The target is chloroplastic 6-phosphogluconolactonase 3 from a flowering plant, an enzyme of the pentose phosphate pathway. Its binding site spans several strands, neighboring loops and a short helical stretch.

Target sequence: MLVGMGPDGHIASLFPGHPLLKENQKWVAHITDSPKPPPERITFTFPVINSSAYIALVVCGAGKASVVQAALGTNRNSEVFPVQMVSPEGELRWFLDKDAASKL

The starting design was a 91-residue helical minibinder: SKHINPAAIHIVMMVIQEIQEMGSAKFLKKYAKAVAKNINKLPLNSSAKEVLKAFKAALKELKDDDDPEVKKMLKKMDAFLKKAEKMVDSS

The two are predicted to dock like this:
Amino acid sequence: MLVGMGPDGHIASLFPGHPLLKENQKWVAHITDSPKPPPERITFTFPVINSSAYIALVVCGAGKASVVQAALGTNRNSEVFPVQMVSPEGELRWFLDKDAASKL
Amino acid sequence: SKHINPAAIHIVMMVIQEIQEMGSAKFLKKYAKAVAKNINKLPLNSSAKEVLKAFKAALKELKDDDDPEVKKMLKKMDAFLKKAEKMVDSS
């Protein structure tokens, strides 16, 4: 599965601080209070994402570099960003361009 | 012990991505409500056929909508679900 990431570390429509990050029973969620337009979205949940055998995170642009460093850098990271909660059954790979990797 | 069916996951991801790629906020709002109602009744170990049936049932809830944009998107989603059904039937 190919998944993008926002500059705030969100994946799909699973945004930082949103109660949906804790959802463990549902396949999908209808979001009506998205912090970015449009306010209404549909997303698959972490149970669905993390049951995948393979996830490829495709992350491009300098606006992502801080989150990439937080997720992949040399430090202990607290669980802050939704992208850090991605834990597939099999393999997780990151595909970065030069700008997204600029702080590694 | 509890395993989510990989084929069911694939169908869910395909349909959710297609809803977003269709680019209609009006259709997304109406279909998302119906999808959440129909699919989240299914246990997470449901089959791909059961999940696909739930997406079709959600689409049927919109059959009487008079908005031309919704009618157009309904036809596109119906065609997409028919393709997904062929994938399920061939496995």

All structures and outcomes here came from computer prediction, and none was measured. Initially, the binder's first helix lay across target W27, F44 and I42, while its second helix and the following loop ran from target E40 to Q25. Each design mutated the working design, meaning the best one so far.

The first design combined A32->L and N40->D. In the second helix, A32 rested against target H30 and I42, while N40 touched target K26 and hydrogen-bonded to the backbone of target W27 and V28. Computed binding went down sharply, and no reliable pose emerged. Leucine may have crowded a tight spot, and aspartate lacks asparagine's hydrogen-bond donor, so either could have been responsible.

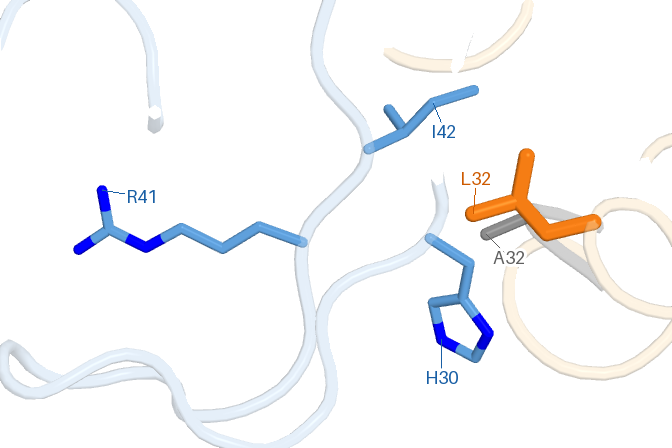
A32->L beside target H30, R41 and I42, with the old side chain gray, the new one orange and target residues blue. The close-ups each come from a single predicted structure, whose polar contacts are dashed; the text follows the consensus of the predictions, so the two can differ.

A32->L was then paired with K33->R, whose lysine only grazed target H30. This came out behind in the prediction, again without a trustworthy pose. N40 was intact, which strengthened the suspicion that leucine was too bulky at position 32, although the arginine could have contributed.

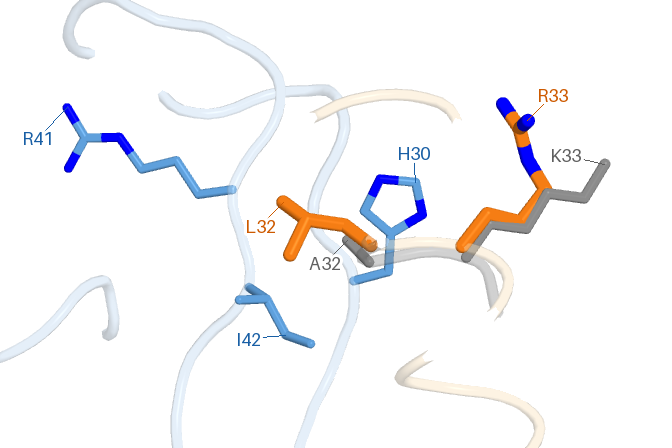
A32->L and K33->R near target H30, R41 and I42.

Next came L28->I, A32->V and N40->V, all in the second helix, where L28 lay against target E40 and R41. The calculation strongly disfavored the combination and could not place the binder with confidence. Valine cannot make N40's side-chain hydrogen bonds and is larger than A32, offering two plausible causes.

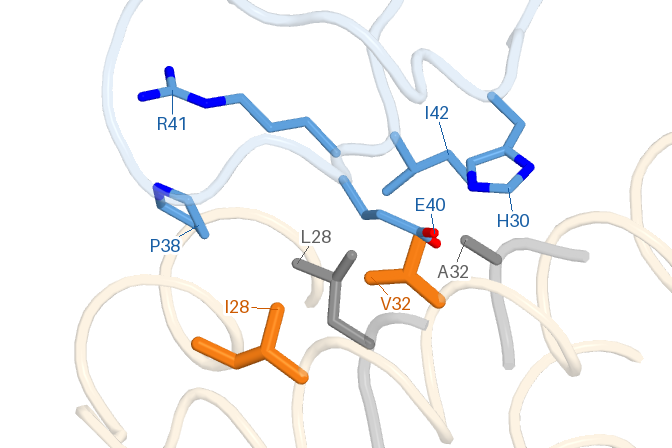
A32->V and L28->I with target H30, E40, R41 and I42.

K2->N and L44->F changed two loop positions. K2 had no steady contact, whereas L44 touched target Q25 and W27. Computed binding went up, and this became the working design. N2 only brushed target S51, but the new phenylalanine kept leucine's partners and added target K26 and P47. The broad ring probably covered this patch more fully, making it the likelier contributor.

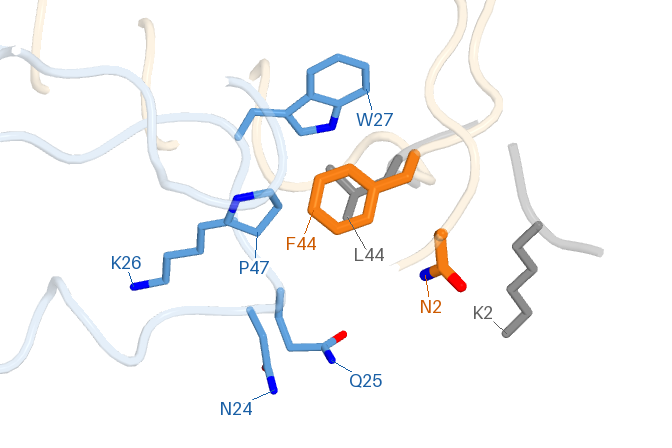
L44->F and K2->N, with target Q25, K26, W27 and P47.

K29->Y and F44->I replaced a lysine salt-bridged to target E40 and the ring just introduced. The pair was predicted to impair binding. Y29 lay against target H30 and E40, while I44 hardly reached target W27. Binder A8, L42 and V51 also lost their contacts with that tryptophan, suggesting that the ring had helped organize the surrounding pocket, though losing the charge may have mattered too.

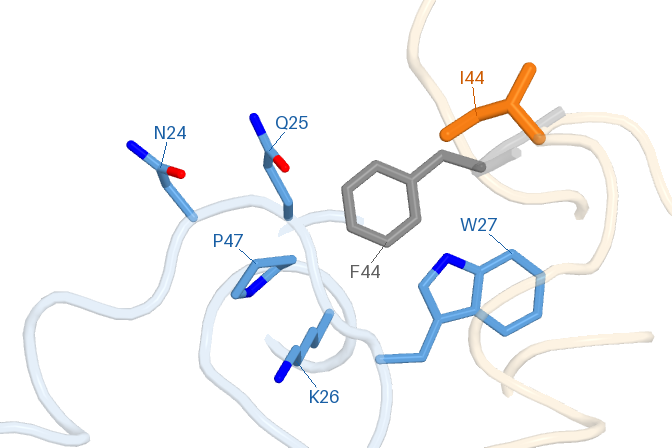
F44->I beside target Q25, K26, W27 and P47.

Another design carried N2->L, at the fringe by target S51, and L28->T, against target E40 and R41. The prediction was about level, so the working design stayed. The new leucine touched target P47 and made a backbone hydrogen bond to target S51, while T28 only skimmed its neighbors. Gains and losses may have canceled.

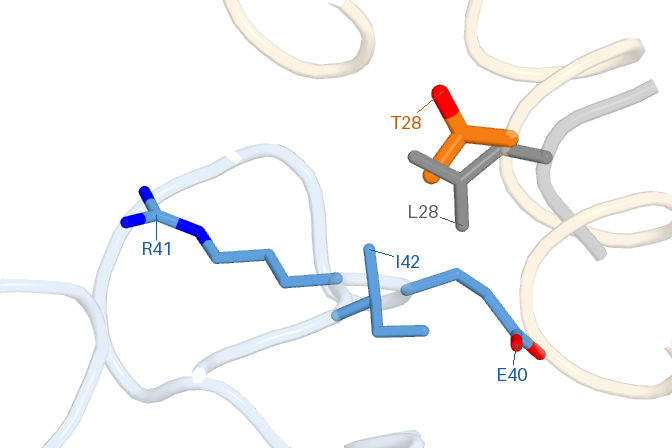
L28->T near target E40, R41 and I42.

P43->E and F44->Y altered the loop by target W27, which the proline grazed and the phenylalanine packed against. Computed binding hardly moved, and neither was kept. E43 remained marginal, Y44 touched the patch only lightly, and binder A8, L42 and V51 lost target W27. New contacts from the binder's N-terminal region, including V12 with target V48, may have compensated.

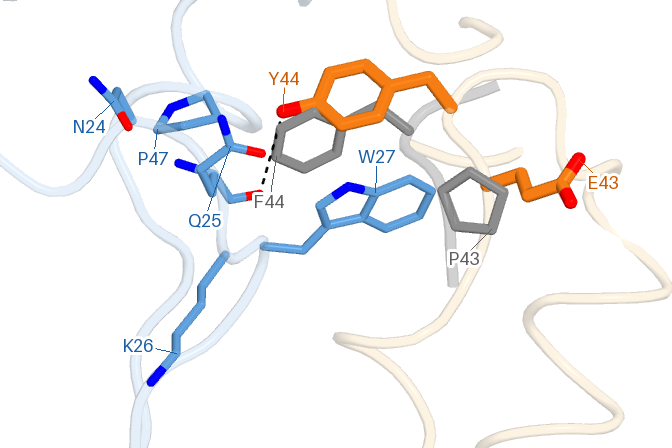
F44->Y and P43->E with target N24, Q25, W27 and P47.

M13->N and N40->I were tested together. M13, in the first helix, sat against target M1 and F44, and N40 still bonded to the target backbone. The design fell far behind in the prediction, with no dependable pose. A greasy contact had become polar and a polar contact greasy, so both were plausible culprits.

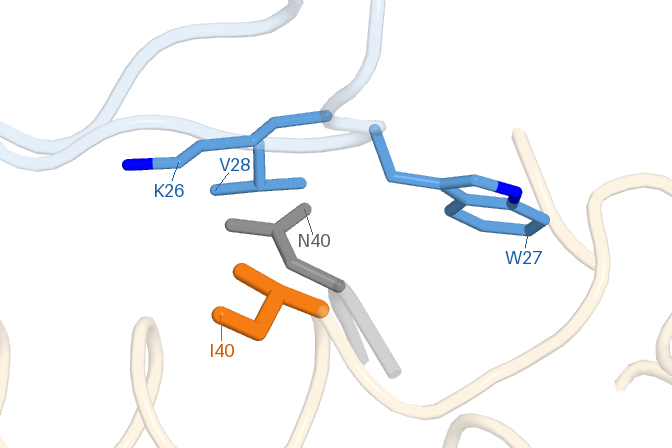
N40->I next to target K26, W27 and V28.

N40->L and P43->F then replaced that same asparagine and the proline at the edge of target W27. Computed binding dropped steeply, and the pose was again uncertain. Every N40 replacement had now accompanied a large predicted loss. None was tested alone, but the pattern suggested that its amide was needed to pair with the target backbone.

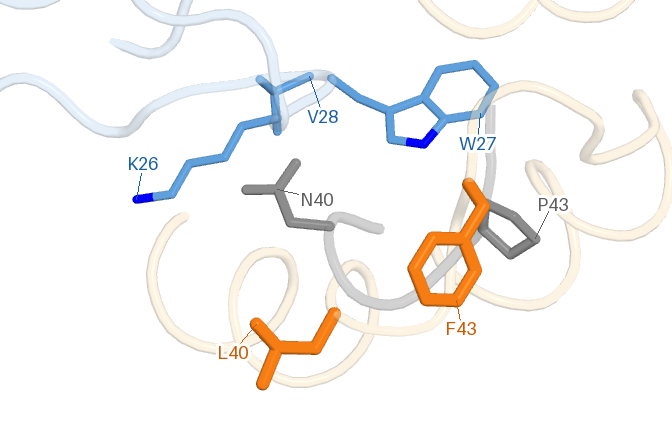
N40->L and P43->F, laid onto the earlier design's pose, with target K26, W27 and V28.

I16->V, L28->I and I39->V were all conservative swaps. I16 touched target V28, I42 and F44, L28 touched target E40 and R41, and I39 touched target W27 and V28. The calculation favored the trio, which became the working design. V16 now met target I42, T43 and F44, I28 kept target R41, and V39 kept target W27. Binder I9, M13 and Q17 gained contacts with target S52, V48 and M1, respectively. Smaller side chains perhaps let the first helix settle closer, though no single mutation could be credited. K29's salt bridge disappeared, so it seemed dispensable.

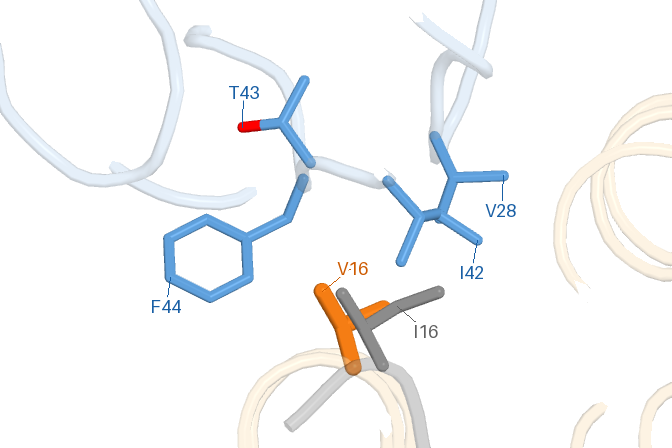
I16->V among target V28, I42, T43 and F44.

The following design had M13->Q and I28->T. The methionine covered target M1, F44 and V48, and the isoleucine leaned on target R41. Computed binding went down. T28 retained its contact, but Q13 lost target V48, and binder Q17 lost its hydrogen bond to the backbone of target L2. Since T28 had appeared in a neutral design, a polar amide in this hydrophobic patch was the likelier problem.

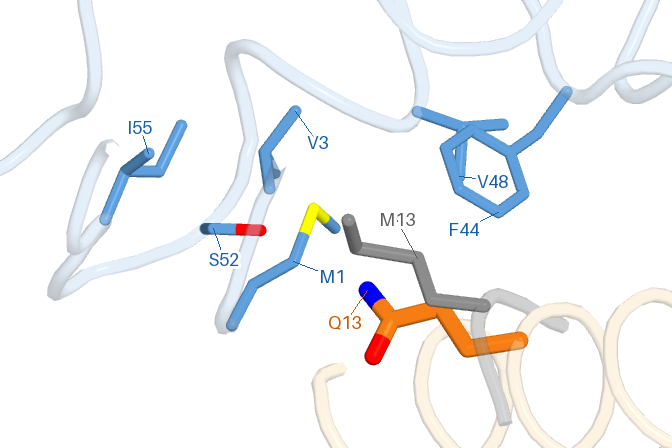
M13->Q with target M1, V3, F44 and V48.

V12->E and M13->G changed adjacent first-helix residues, the valine resting on target W27 and the methionine on the patch around target F44. They were predicted to impair binding severely. E12 touched target W27 and V28, while G13 scarcely reached target F44. Placing a charge among hydrophobic groups was probably costly, as was glycine, which removes packing and destabilizes helices.

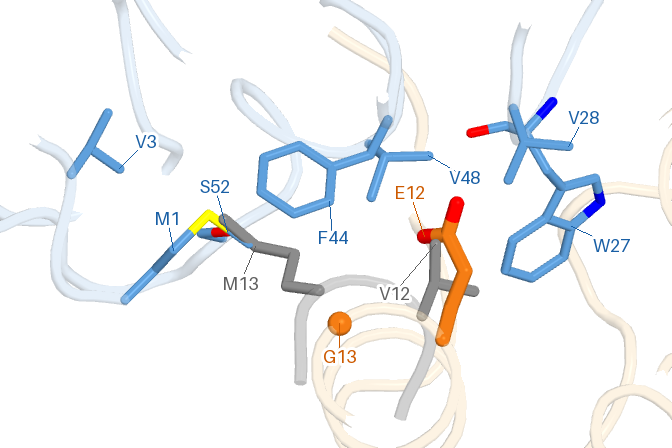
V12->E and M13->G with target M1, W27, V28, F44 and V48.

K29->R and V51->I involved a lysine against target E40 and a third-helix valine against target W27. The calculation showed no real preference, and the working design stood. Both replacements kept the same partners, consistent with their similar chemistry.

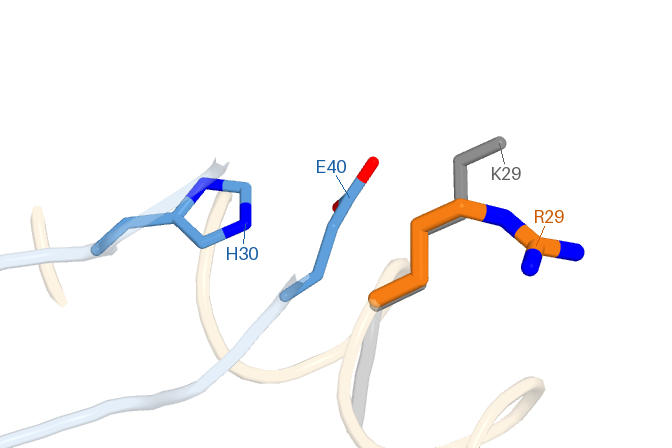
K29->R beside target H30 and E40.

A7->L and E21->A changed first-helix positions with no steady target contact. This design came out ahead in the prediction and became the working design. Neither new residue engaged the target, and binder Q17 lost its contact with target M1, so the contacts did not explain the gain. An effect on the helix itself was possible.

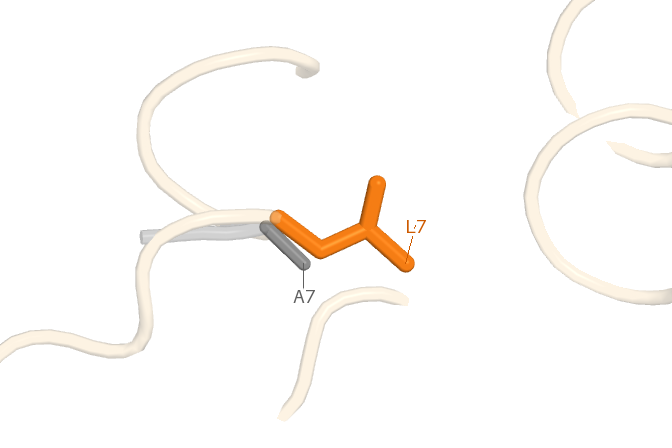
A7->L, with no target residue close enough to be drawn.

H10->Y and I19->P also fell in the first helix, where H10 grazed target M1 and I19 lay on target I42. The calculation disfavored them. Neither replacement held a steady contact, and binder M13 lost target V48. Proline lacks the backbone NH that a helix needs, so it may have distorted this segment besides giving up the packing.

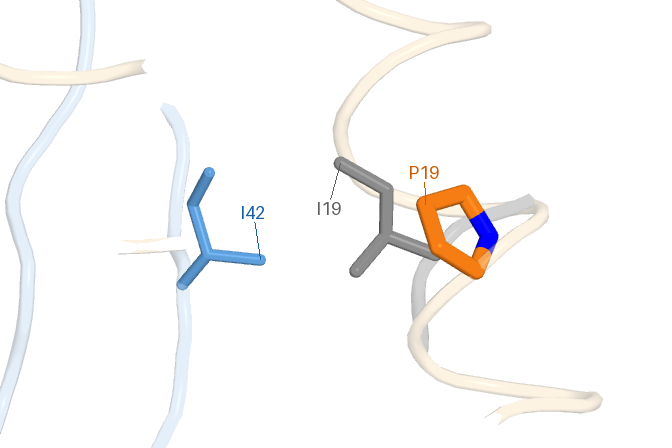
I19->P near target I42.

Q17->E and I19->V came next. Q17 hydrogen-bonded to the backbone of target L2 and touched target F44, with I19 on target I42. Computed binding was essentially unchanged, and the pair was not adopted. V19 preserved its contact, while E17 lost the hydrogen bond, which suggested that this bond contributed little.

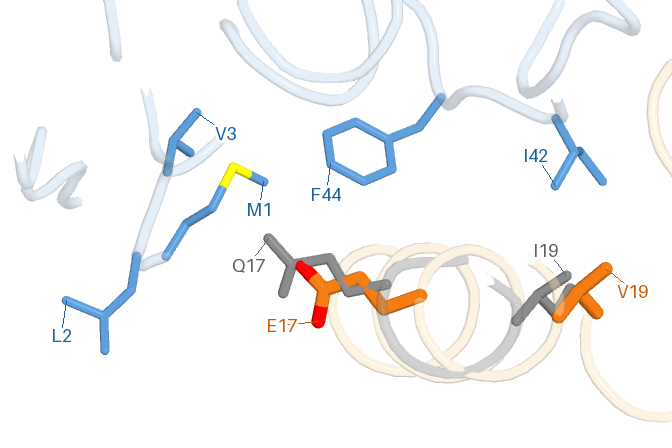
Q17->E and I19->V with target M1, L2, I42 and F44.

I11->V and A25->S altered residues in the first and second helices that had no steady target contact. The prediction was a near tie, leaving the working design in place. V11 stayed clear and S25 only brushed target P38, as might be expected for mild changes at the periphery.

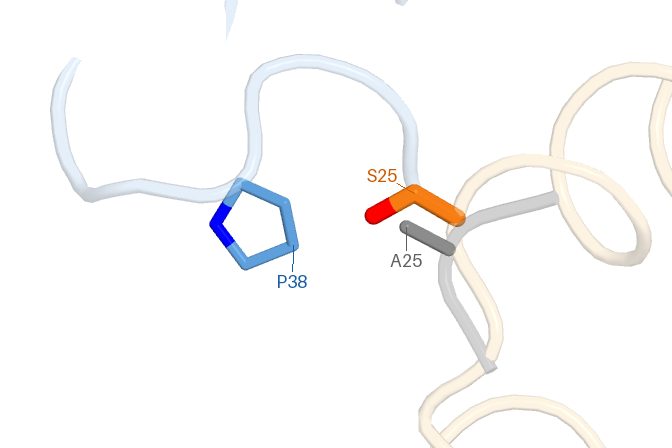
A25->S beside target P38.

V12->I and I19->A enlarged a residue on target W27 and shortened one on target I42. Together they came out behind in the prediction. I12 added target V48, but A19 barely reached target I42, and binder Q20 lost that partner too. Alanine was probably too short where valine had sufficed, although I12 may also have crowded binder A8, which lost target W27.

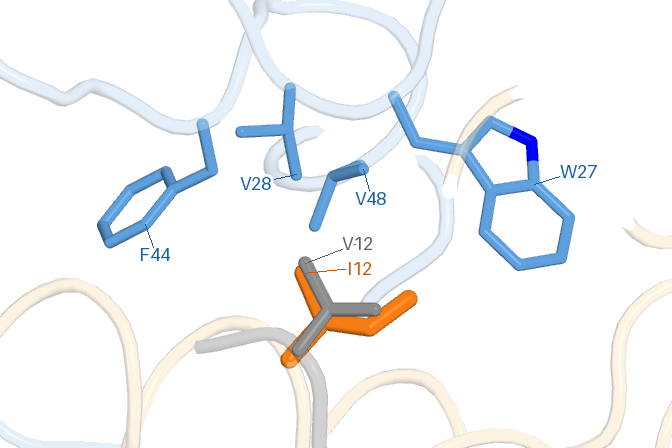
V12->I with target W27, V28, F44 and V48.

The best design overall was therefore the one that introduced A7->L and E21->A, on top of K2->N, L44->F, I16->V, L28->I and I39->V. Its predicted binding was far better than the starting design's, with a confidently modelled interface.

Final sequence: SNHINPLAIHIVMMVVQEIQAMGSAKFIKKYAKAVAKNVNKLPFNSSAKEVLKAFKAALKELKDDDDPEVKKMLKKMDAFLKKAEKMVDSS

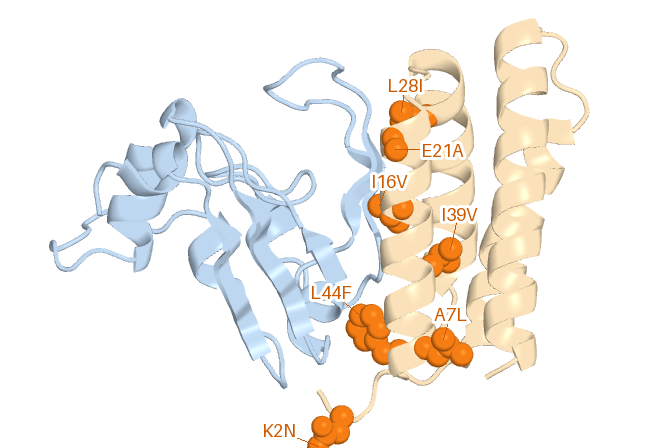
The final complex, with the target pale blue, the binder pale orange and side chains that differ from the start as orange spheres.

For this target, the predictions favored a hydrophobic cradle around target W27, formed by binder I4, A8, V12, V39, F44 and V51, with an aromatic ring at binder position 44. Beside it, they favored asparagine at binder position 40, hydrogen-bonding to the backbone of target W27 and V28. The patch of target M1, F44 and V48 suited a long nonpolar side chain such as binder M13. Target I42 was best covered by compact hydrophobic residues, including binder V16, V35 and isoleucine or valine at 19, with a small alanine at 32. The salt bridge to target E40 appeared optional.

Because mutations came in groups, the cautions are inferences. The calculation disfavored designs that replaced binder N40, enlarged A32, put a polar residue or glycine at 13, placed a charge at 12, used isoleucine at 44, or had proline or alanine at 19.